The starting design was an 86-residue minibinder that laid two helices against an enamine/imine deaminase from Candidatus Lokiarchaeota. All the structures, gains and losses described here came from computation, and none was measured.

Target sequence: MVKEIISTSNAPKALGPYSQAVKIDKSLYISGQIAIDPKTGDIPEGIEAQTHQIFSNIKAILDSVGFSLSDVVSCDVYMKNLKDFPLMNKIYAEIFDPFCNKSGYPSRATVEVSNIPKGALLEIKTIAIKK

Starting binder: SERERELRERREELIEVLRRAIRGPLRKYPEARREVERAIRLIERGPEGVEEAARRLRELARRGVPSYIVLFDVVDQLRRIRAEAQ

Structure prediction before any mutation:
């Protein structure tokens, strides 16, 4: 087994005792993403903008190791308020629907939490497996 | 060749992703659908159409259409295919 520490400047830097992602053979474990824009350090307003930014960050990490959104097998979604679930889920479906007929949807959990770092509206923890 | 076959198969997989985007998230966006259909036809021509297809899809994605992140992902995969063909 070969463990690789993954870090790309196209996604938010790890600013603590964690890696942006860890790759073990063909499995990629992506740290929870909040909607930080890696270019500005800002978090956009609103659940739709934040959900898009999170998937942009996840895509950047996947791309850095030659993976694709089609390789995502698991997403855990942590939300500040579940009233936002329909809008989050709309964008989530827009991301994964094009891949479904071939690989199916990733497994998922969605829960409401008391707080998310930096006051973010959601955080998504992702696992991808190549092939 | 085996390499050419593998690259062709990867292009065909991306065409199917784009077709599903047309049928799903983009179904109510006729201009976006036409641009994606144009990109599909360019990819179907073979390796010579990949660069123009990627350019068109990137421009569409920059407009923020539904599934624009998926379009960027397809663009990145098309670029990898092109780089491997050279």
């Amino acid at each position: 087994m070969v463990k690789e520490i993954i870090s790309t400047s196209n996604a938010p830097k790890a600013l603590g005792p964690y890696s942006q992602a860890v790759k073990i053979d063909k499995s990629l474990y992506i740290s929870g993403q909040i909607a930080i824009d890696p270019k500005t350090g800002d978090i956009p307003e609103g659940i739709e903008a934040q959900t898009h930014q999170i998937f942009s960050n996840i895509k950047a990490i996947l791309d850095s190791v030659g993976f694709s959104l089609s390789d995502v097998v698991s997403c855990d979604v942590y939300m500040k308020n579940l009233k936002d679930f329909p809008l989050m889920n709309k964008i989530y479906a827009e991301i994964f629907d094009p891949f479904c007929n071939k690989s199916g949807y990733p497994s998922r959990a969605t829960v409401e939490v008391s707080n998310i770092p930096k006051g973010a509206l959601l955080e998504i923890k992702t696992i991808a497996i190549k092939k | 060749s085996e390499r050419e076959r593998e690259l062709r198969e990867r292009r065909e997989e991306l065409i199917e992703v784009l077709r599903r985007a047309i049928r799903g998230p983009l179904r109510k966006y006729p201009e976006a659908r036409r641009e994606v259909e144009r990109a599909i036809r360019l990819i179907e021509r073979g390796p010579e159409g990949v660069e123009e297809a990627a350019r068109r899809l990137r421009e569409l994605a920059r407009r923020g259409v539904p599934s624009y992140i998926v379009l960027f992902d397809v663009v990145d995969q098309l670029r990898r295919i092109r780089a491997e063909a050279q």

The binder's helix 1 rested on the target's Glu94, Pro98, Phe99 and Asn101. Helix 4 began with Tyr68, Ile69 and Val70, which together covered target His52, Phe55, Lys59, Ile95, Pro98 and Phe99. Farther along, its Asp73, Asp76, Gln77 and Arg80 faced the target's Lys59, Asp63 and the stretch from Gly66 to Leu69. Each variant was compared with the reference, the best design up to that point, and all mutations were in the binder.

The first variant, Arg20 to Asn with Ala21 to Val in helix 1, was predicted to be helpful. Asn20 kept the arginine's hydrogen bond to the backbone of target Pro98 and turned simple packing against target Asn101 into another hydrogen bond. Val21 offered Pro98 a larger nonpolar side chain. Either could have outweighed the loss of binder Pro25's packing on target Glu94, and both were carried forward in the new reference.

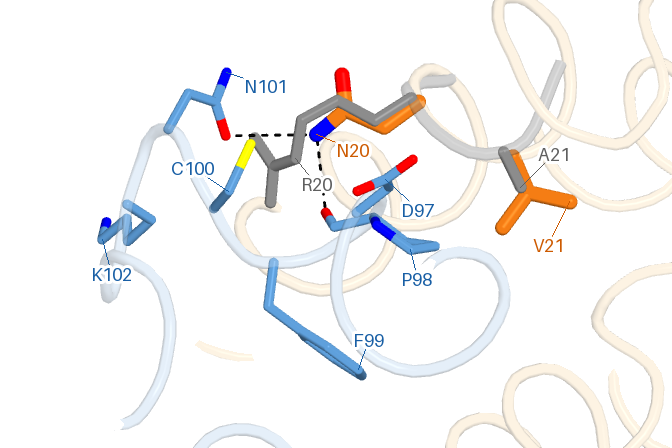
Arg20 to Asn and Ala21 to Val near target Pro98 and Asn101, with old side chains gray, new ones orange and target residues blue. These views use one predicted model apiece and draw its polar contacts as dashes; the text counts only contacts that most of the models share.

Tyr68 to Glu with Asp73 to Gly was predicted to be severely damaging, leaving no reliable binding mode. In the reference, Tyr68 lay on target His52, while Asp73 packed against target Lys59 and hydrogen-bonded to target Ser68 and the backbone of Leu69. Glycine has no side chain for those bonds and tends to destabilize helices.

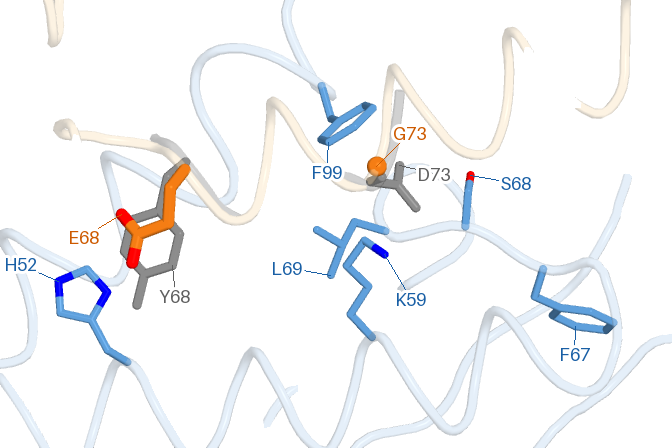
Asp73 to Gly and Tyr68 to Glu, with target His52, Lys59, Ser68 and Leu69.

Combining Val70 to Ala with Asp73 to Ile was also predicted to be very harmful, and the binder could not be placed with confidence. Alanine would cover less of target Ile95, Pro98 and Phe99 than valine had, and isoleucine cannot accept the aspartate's hydrogen bonds.

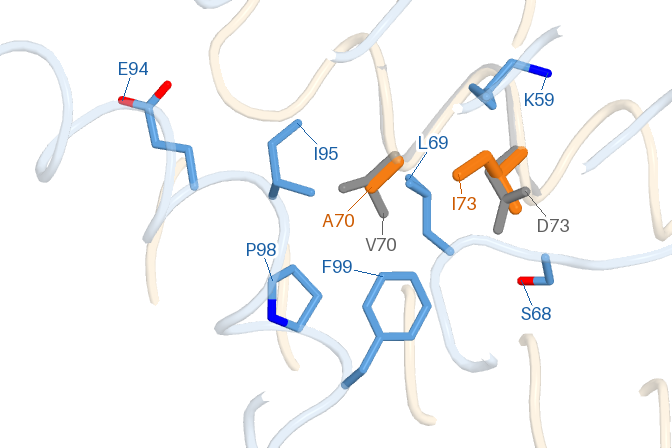
Asp73 to Ile and Val70 to Ala, laid onto the earlier design's pose, near target Ser68, Leu69, Ile95 and Phe99.

Val70 to Ile and Arg80 to Thr were together predicted to be highly damaging, again without a dependable pose. Arg80 had formed a salt bridge with target Asp63 and packed on target Gly66, which a short, neutral threonine was unlikely to reproduce. Isoleucine may also have crowded the valine's site.

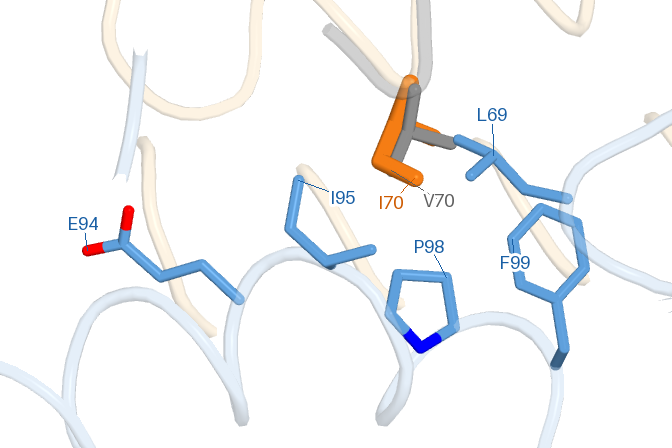
Val70 to Ile beside target Ile95, Pro98 and Phe99.

Ser67 to Thr with Asp73 to Ser was predicted to be strongly harmful. Thr67, in the loop before helix 4, preserved the serine's hydrogen bond to the backbone of target Glu94. Ser73 touched only target Lys59, losing both bonds to target Ser68 and Leu69, which made it the likelier cause. Binder Ile69 and Asp76 also lost some packing.

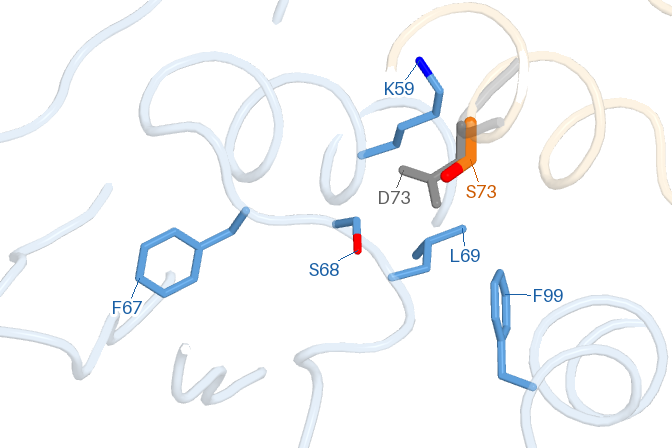
Asp73 to Ser with target Lys59, Ser68 and Leu69.

The pairing of Tyr68 to Phe and Arg80 to Tyr was predicted to be very damaging. Phe68 still lay on target His52, but Tyr80 found no lasting partner in place of the salt bridge. Asp73, though unmutated, lost its hydrogen bonds and sat near the like-charged target Asp63, suggesting that Arg80 had helped to seat this stretch of helix.

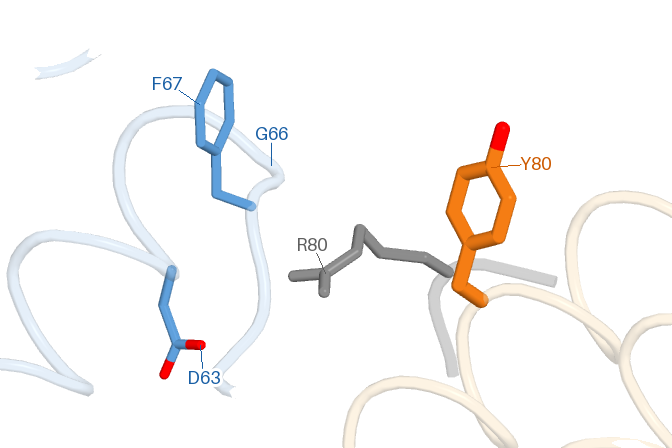
Arg80 to Tyr near target Asp63, Gly66 and Phe67.

Pro66 to Arg with Tyr68 to Ser was predicted to be harmful. Arg66 made a salt bridge with target Glu94, which the proline had only grazed, but the small serine nearly lost contact with target His52. Binder Ser67's hydrogen bond and Phe72's packing on target Lys59 also went. The new charge pair apparently did not repay these losses.

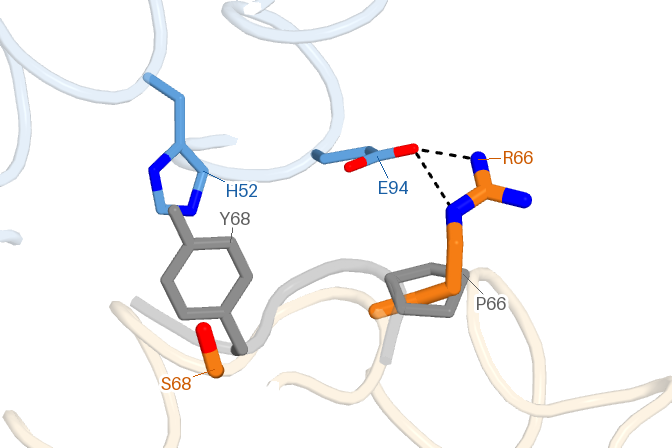
Tyr68 to Ser and Pro66 to Arg, with target His52 and Glu94.

Changing Glu13 to Arg and Ser67 to Asp was predicted to be damaging. Glu13, in helix 1, had formed a salt bridge with target Lys102, whereas arginine held no stable contact. Asp67 gave up the serine's hydrogen bond and brought a negative charge against target Glu94. Both mutations thus put like charges in a position to repel.

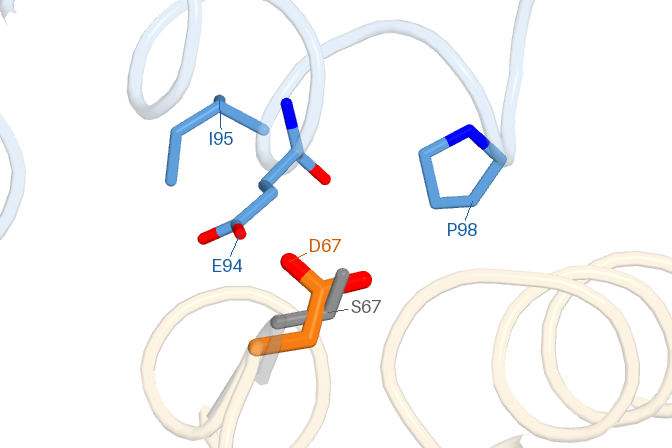
Ser67 to Asp near target Glu94, Ile95 and Pro98.

Asn20 to Leu with Asp73 to Val was predicted to be severely harmful, and no convincing complex emerged. These nonpolar side chains could make none of the hydrogen bonds that had tied helix 1 to target Pro98 and Asn101, and helix 4 to target Ser68 and Leu69.

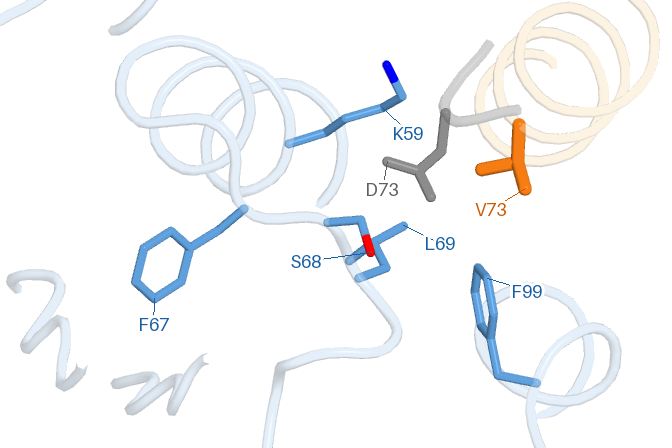
Asp73 to Val alongside target Lys59, Ser68 and Leu69.

Asp73 to Glu and Arg80 to His were jointly predicted to be highly damaging. The longer Glu73 kept the bond to target Ser68 and gained a salt bridge with target Lys59, but lost the Leu69 backbone bond and approached the negative Asp63. His80 made no persistent contact where arginine had paired with Asp63, and binder Ile69 and Phe72 came off Lys59.

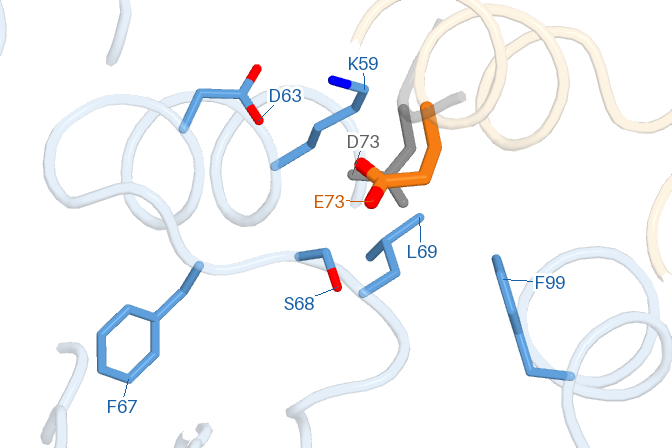
Asp73 to Glu among target Lys59, Asp63, Ser68 and Leu69.

The variant with Glu13 to Tyr and Pro66 to Ser was predicted to be harmful. Tyr13 traded the salt bridge with target Lys102 for packing on target Ser70. Ser66 did not engage the target, and binder Ser67 lost its hydrogen bond, perhaps because the loop was looser without proline.

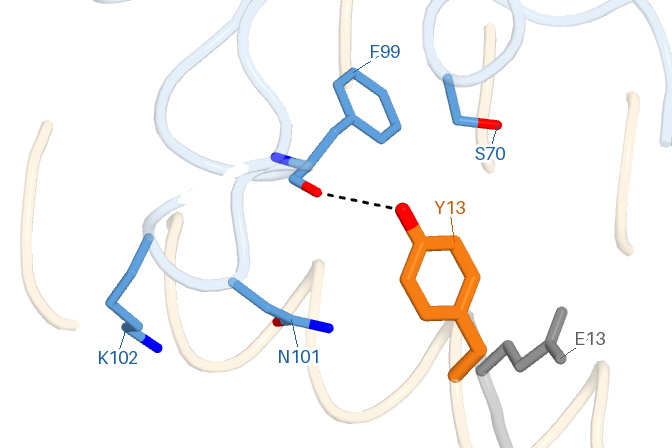
Glu13 to Tyr near target Ser70 and Lys102.

Asp73 to Gly, this time with Arg80 to Glu, was predicted to be very damaging and gave no trustworthy pose. Glycine removed the hydrogen-bonding side chain, while glutamate would presumably repel target Asp63, which arginine had attracted.

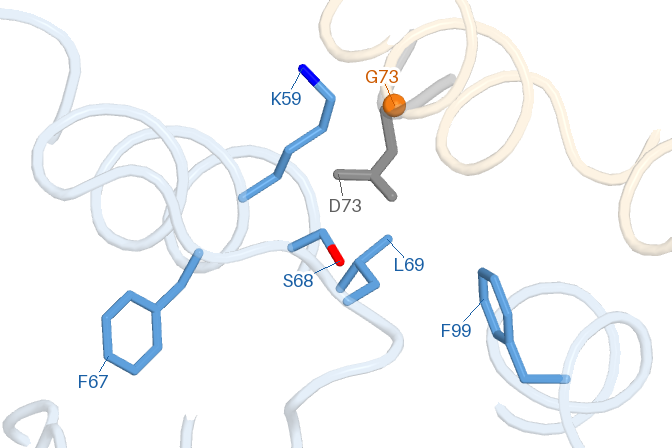
Asp73 to Gly with target Lys59, Phe67, Ser68 and Leu69.

Val17 to Leu with Asp73 to Glu was predicted to be strongly harmful. Leu17 extended the valine's packing on target Phe99 to Pro98. Glu73 again paired with target Lys59 and neared Asp63, but made neither of the aspartate's hydrogen bonds. Since Arg80 was retained here, the glutamate's extra length looked like a problem in its own right.

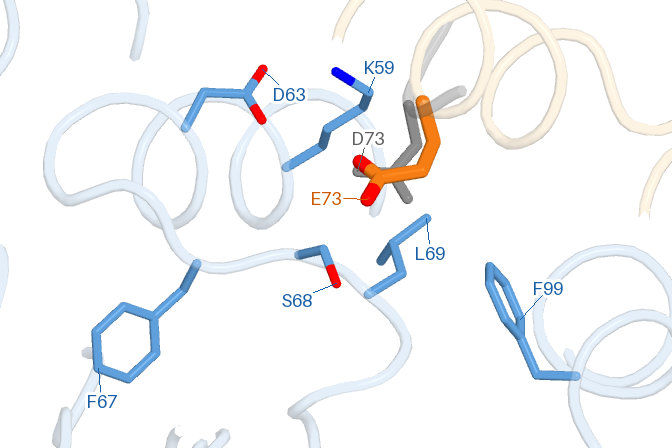
Asp73 to Glu near target Lys59, Asp63 and Ser68.

Asn20 to Ser with Asp73 to Asn was predicted to be harmful. Asn73, close to aspartate in shape, kept the same packing and both hydrogen bonds. Ser20 still touched target Pro98 but no longer bonded to it or to Asn101. That loss could explain the decline, although the missing charge at 73 may have contributed.

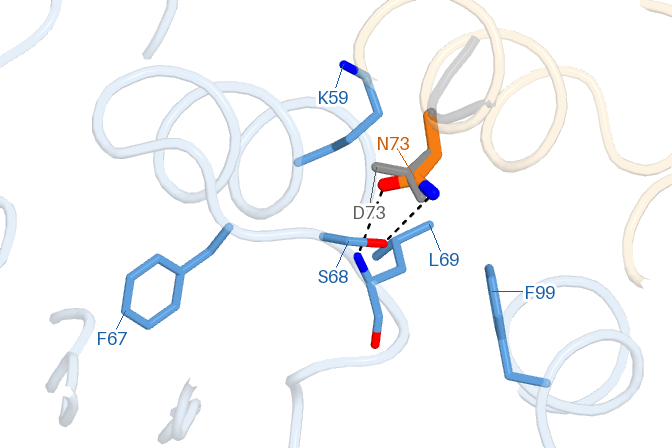
Asp73 to Asn beside target Lys59, Ser68 and Leu69.

Together, Ile69 to Phe and Arg80 to Leu were predicted to be severely damaging, with the binder's placement left uncertain. Ile69 had nestled among target His52, Phe55, Lys59 and Ile95, where a rigid ring may not have fitted, and leucine had no charge to offer target Asp63.

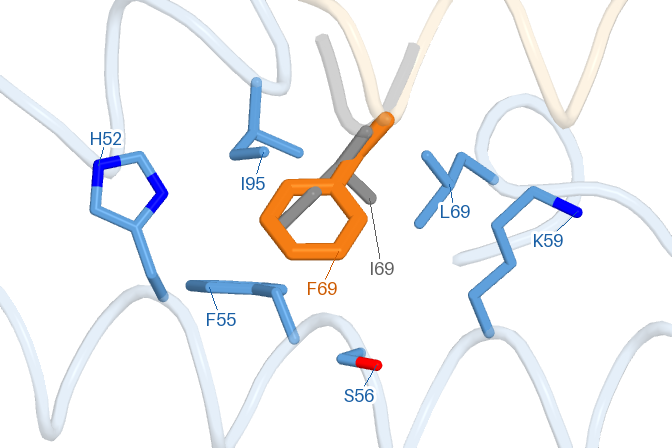
Ile69 to Phe among target His52, Phe55, Lys59 and Ile95.

Asn20 to Trp with Asp73 to Glu was predicted to be very harmful. Trp20 spread over target Glu94, Asp97 and Pro98 but lacked the asparagine's hydrogen bonds, and binder Val21 lost contact with Pro98. Glu73 once more exchanged hydrogen bonds for a salt bridge to target Lys59, close to Asp63. The added bulk seemed a poor substitute for well-placed polar groups.

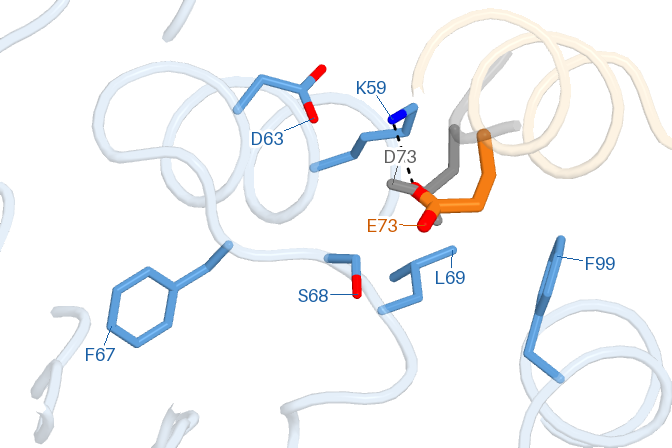
Asp73 to Glu with target Lys59, Asp63, Leu69 and Phe99.

Pro25 to Asn with Asp76 to Ser was predicted to be advantageous. Where proline had only brushed target Glu94, Asn25 packed against it and bonded to its backbone, while binder Ser67 lost its own bond there. Asp76 had paired with target Lys59 at the price of lying against the negative Asp63. Neutral Ser76 hydrogen-bonded to both, probably relieving that repulsion. Either mutation could account for the gain, and both were kept.

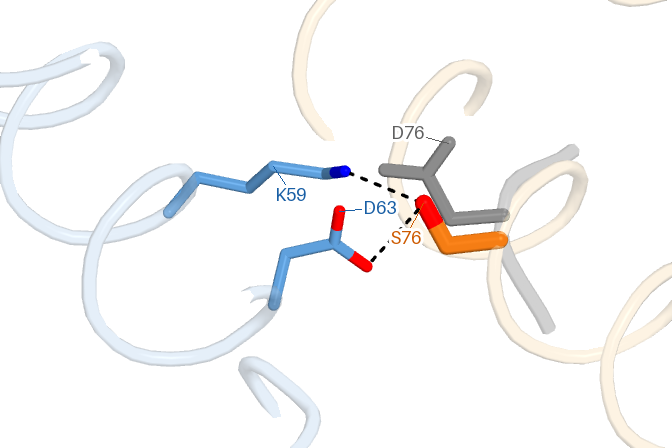
Asp76 to Ser with target Lys59 and Asp63.

That variant was the best overall. With Arg20 to Asn, Ala21 to Val, Pro25 to Asn and Asp76 to Ser, it was predicted to be far better than the starting design and had a confidently modelled interface.

Final binder: SERERELRERREELIEVLRNVIRGNLRKYPEARREVERAIRLIERGPEGVEEAARRLRELARRGVPSYIVLFDVVSQLRRIRAEAQ

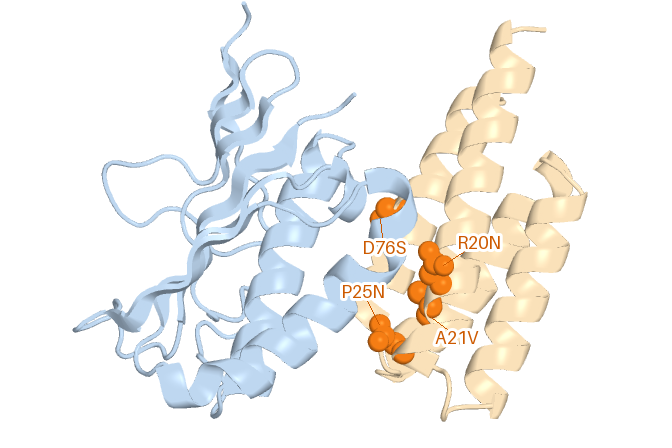
The whole final complex, with the target pale blue, the binder pale orange and side chains that differ from the start as orange spheres.

Because mutations always came in pairs, the preferences at single positions remained inferences. The predictions favored a nonpolar center, with binder Ile69 and Val70 against target Phe55, Ile95, Pro98 and Phe99, flanked by Val17, Val21 and an aromatic ring at 68 on target His52. Around it they favored compact hydrogen-bonding side chains: Asp73 for target Ser68 and the Leu69 backbone, Asn20 for target Pro98 and Asn101, Asn25 for the target Glu94 backbone, and a neutral Ser76 between target Lys59 and Asp63. At the edges, they favored Arg80 opposite target Asp63 and Glu13 opposite target Lys102.

The predictions argued most consistently against replacing Asp73 or Arg80. Every variant that did so fell steeply, except the one with asparagine at 73, which declined less. They also disfavored resizing Ile69 or Val70, placing like charges face to face, and giving up short hydrogen-bonding side chains for extra bulk or a new salt bridge.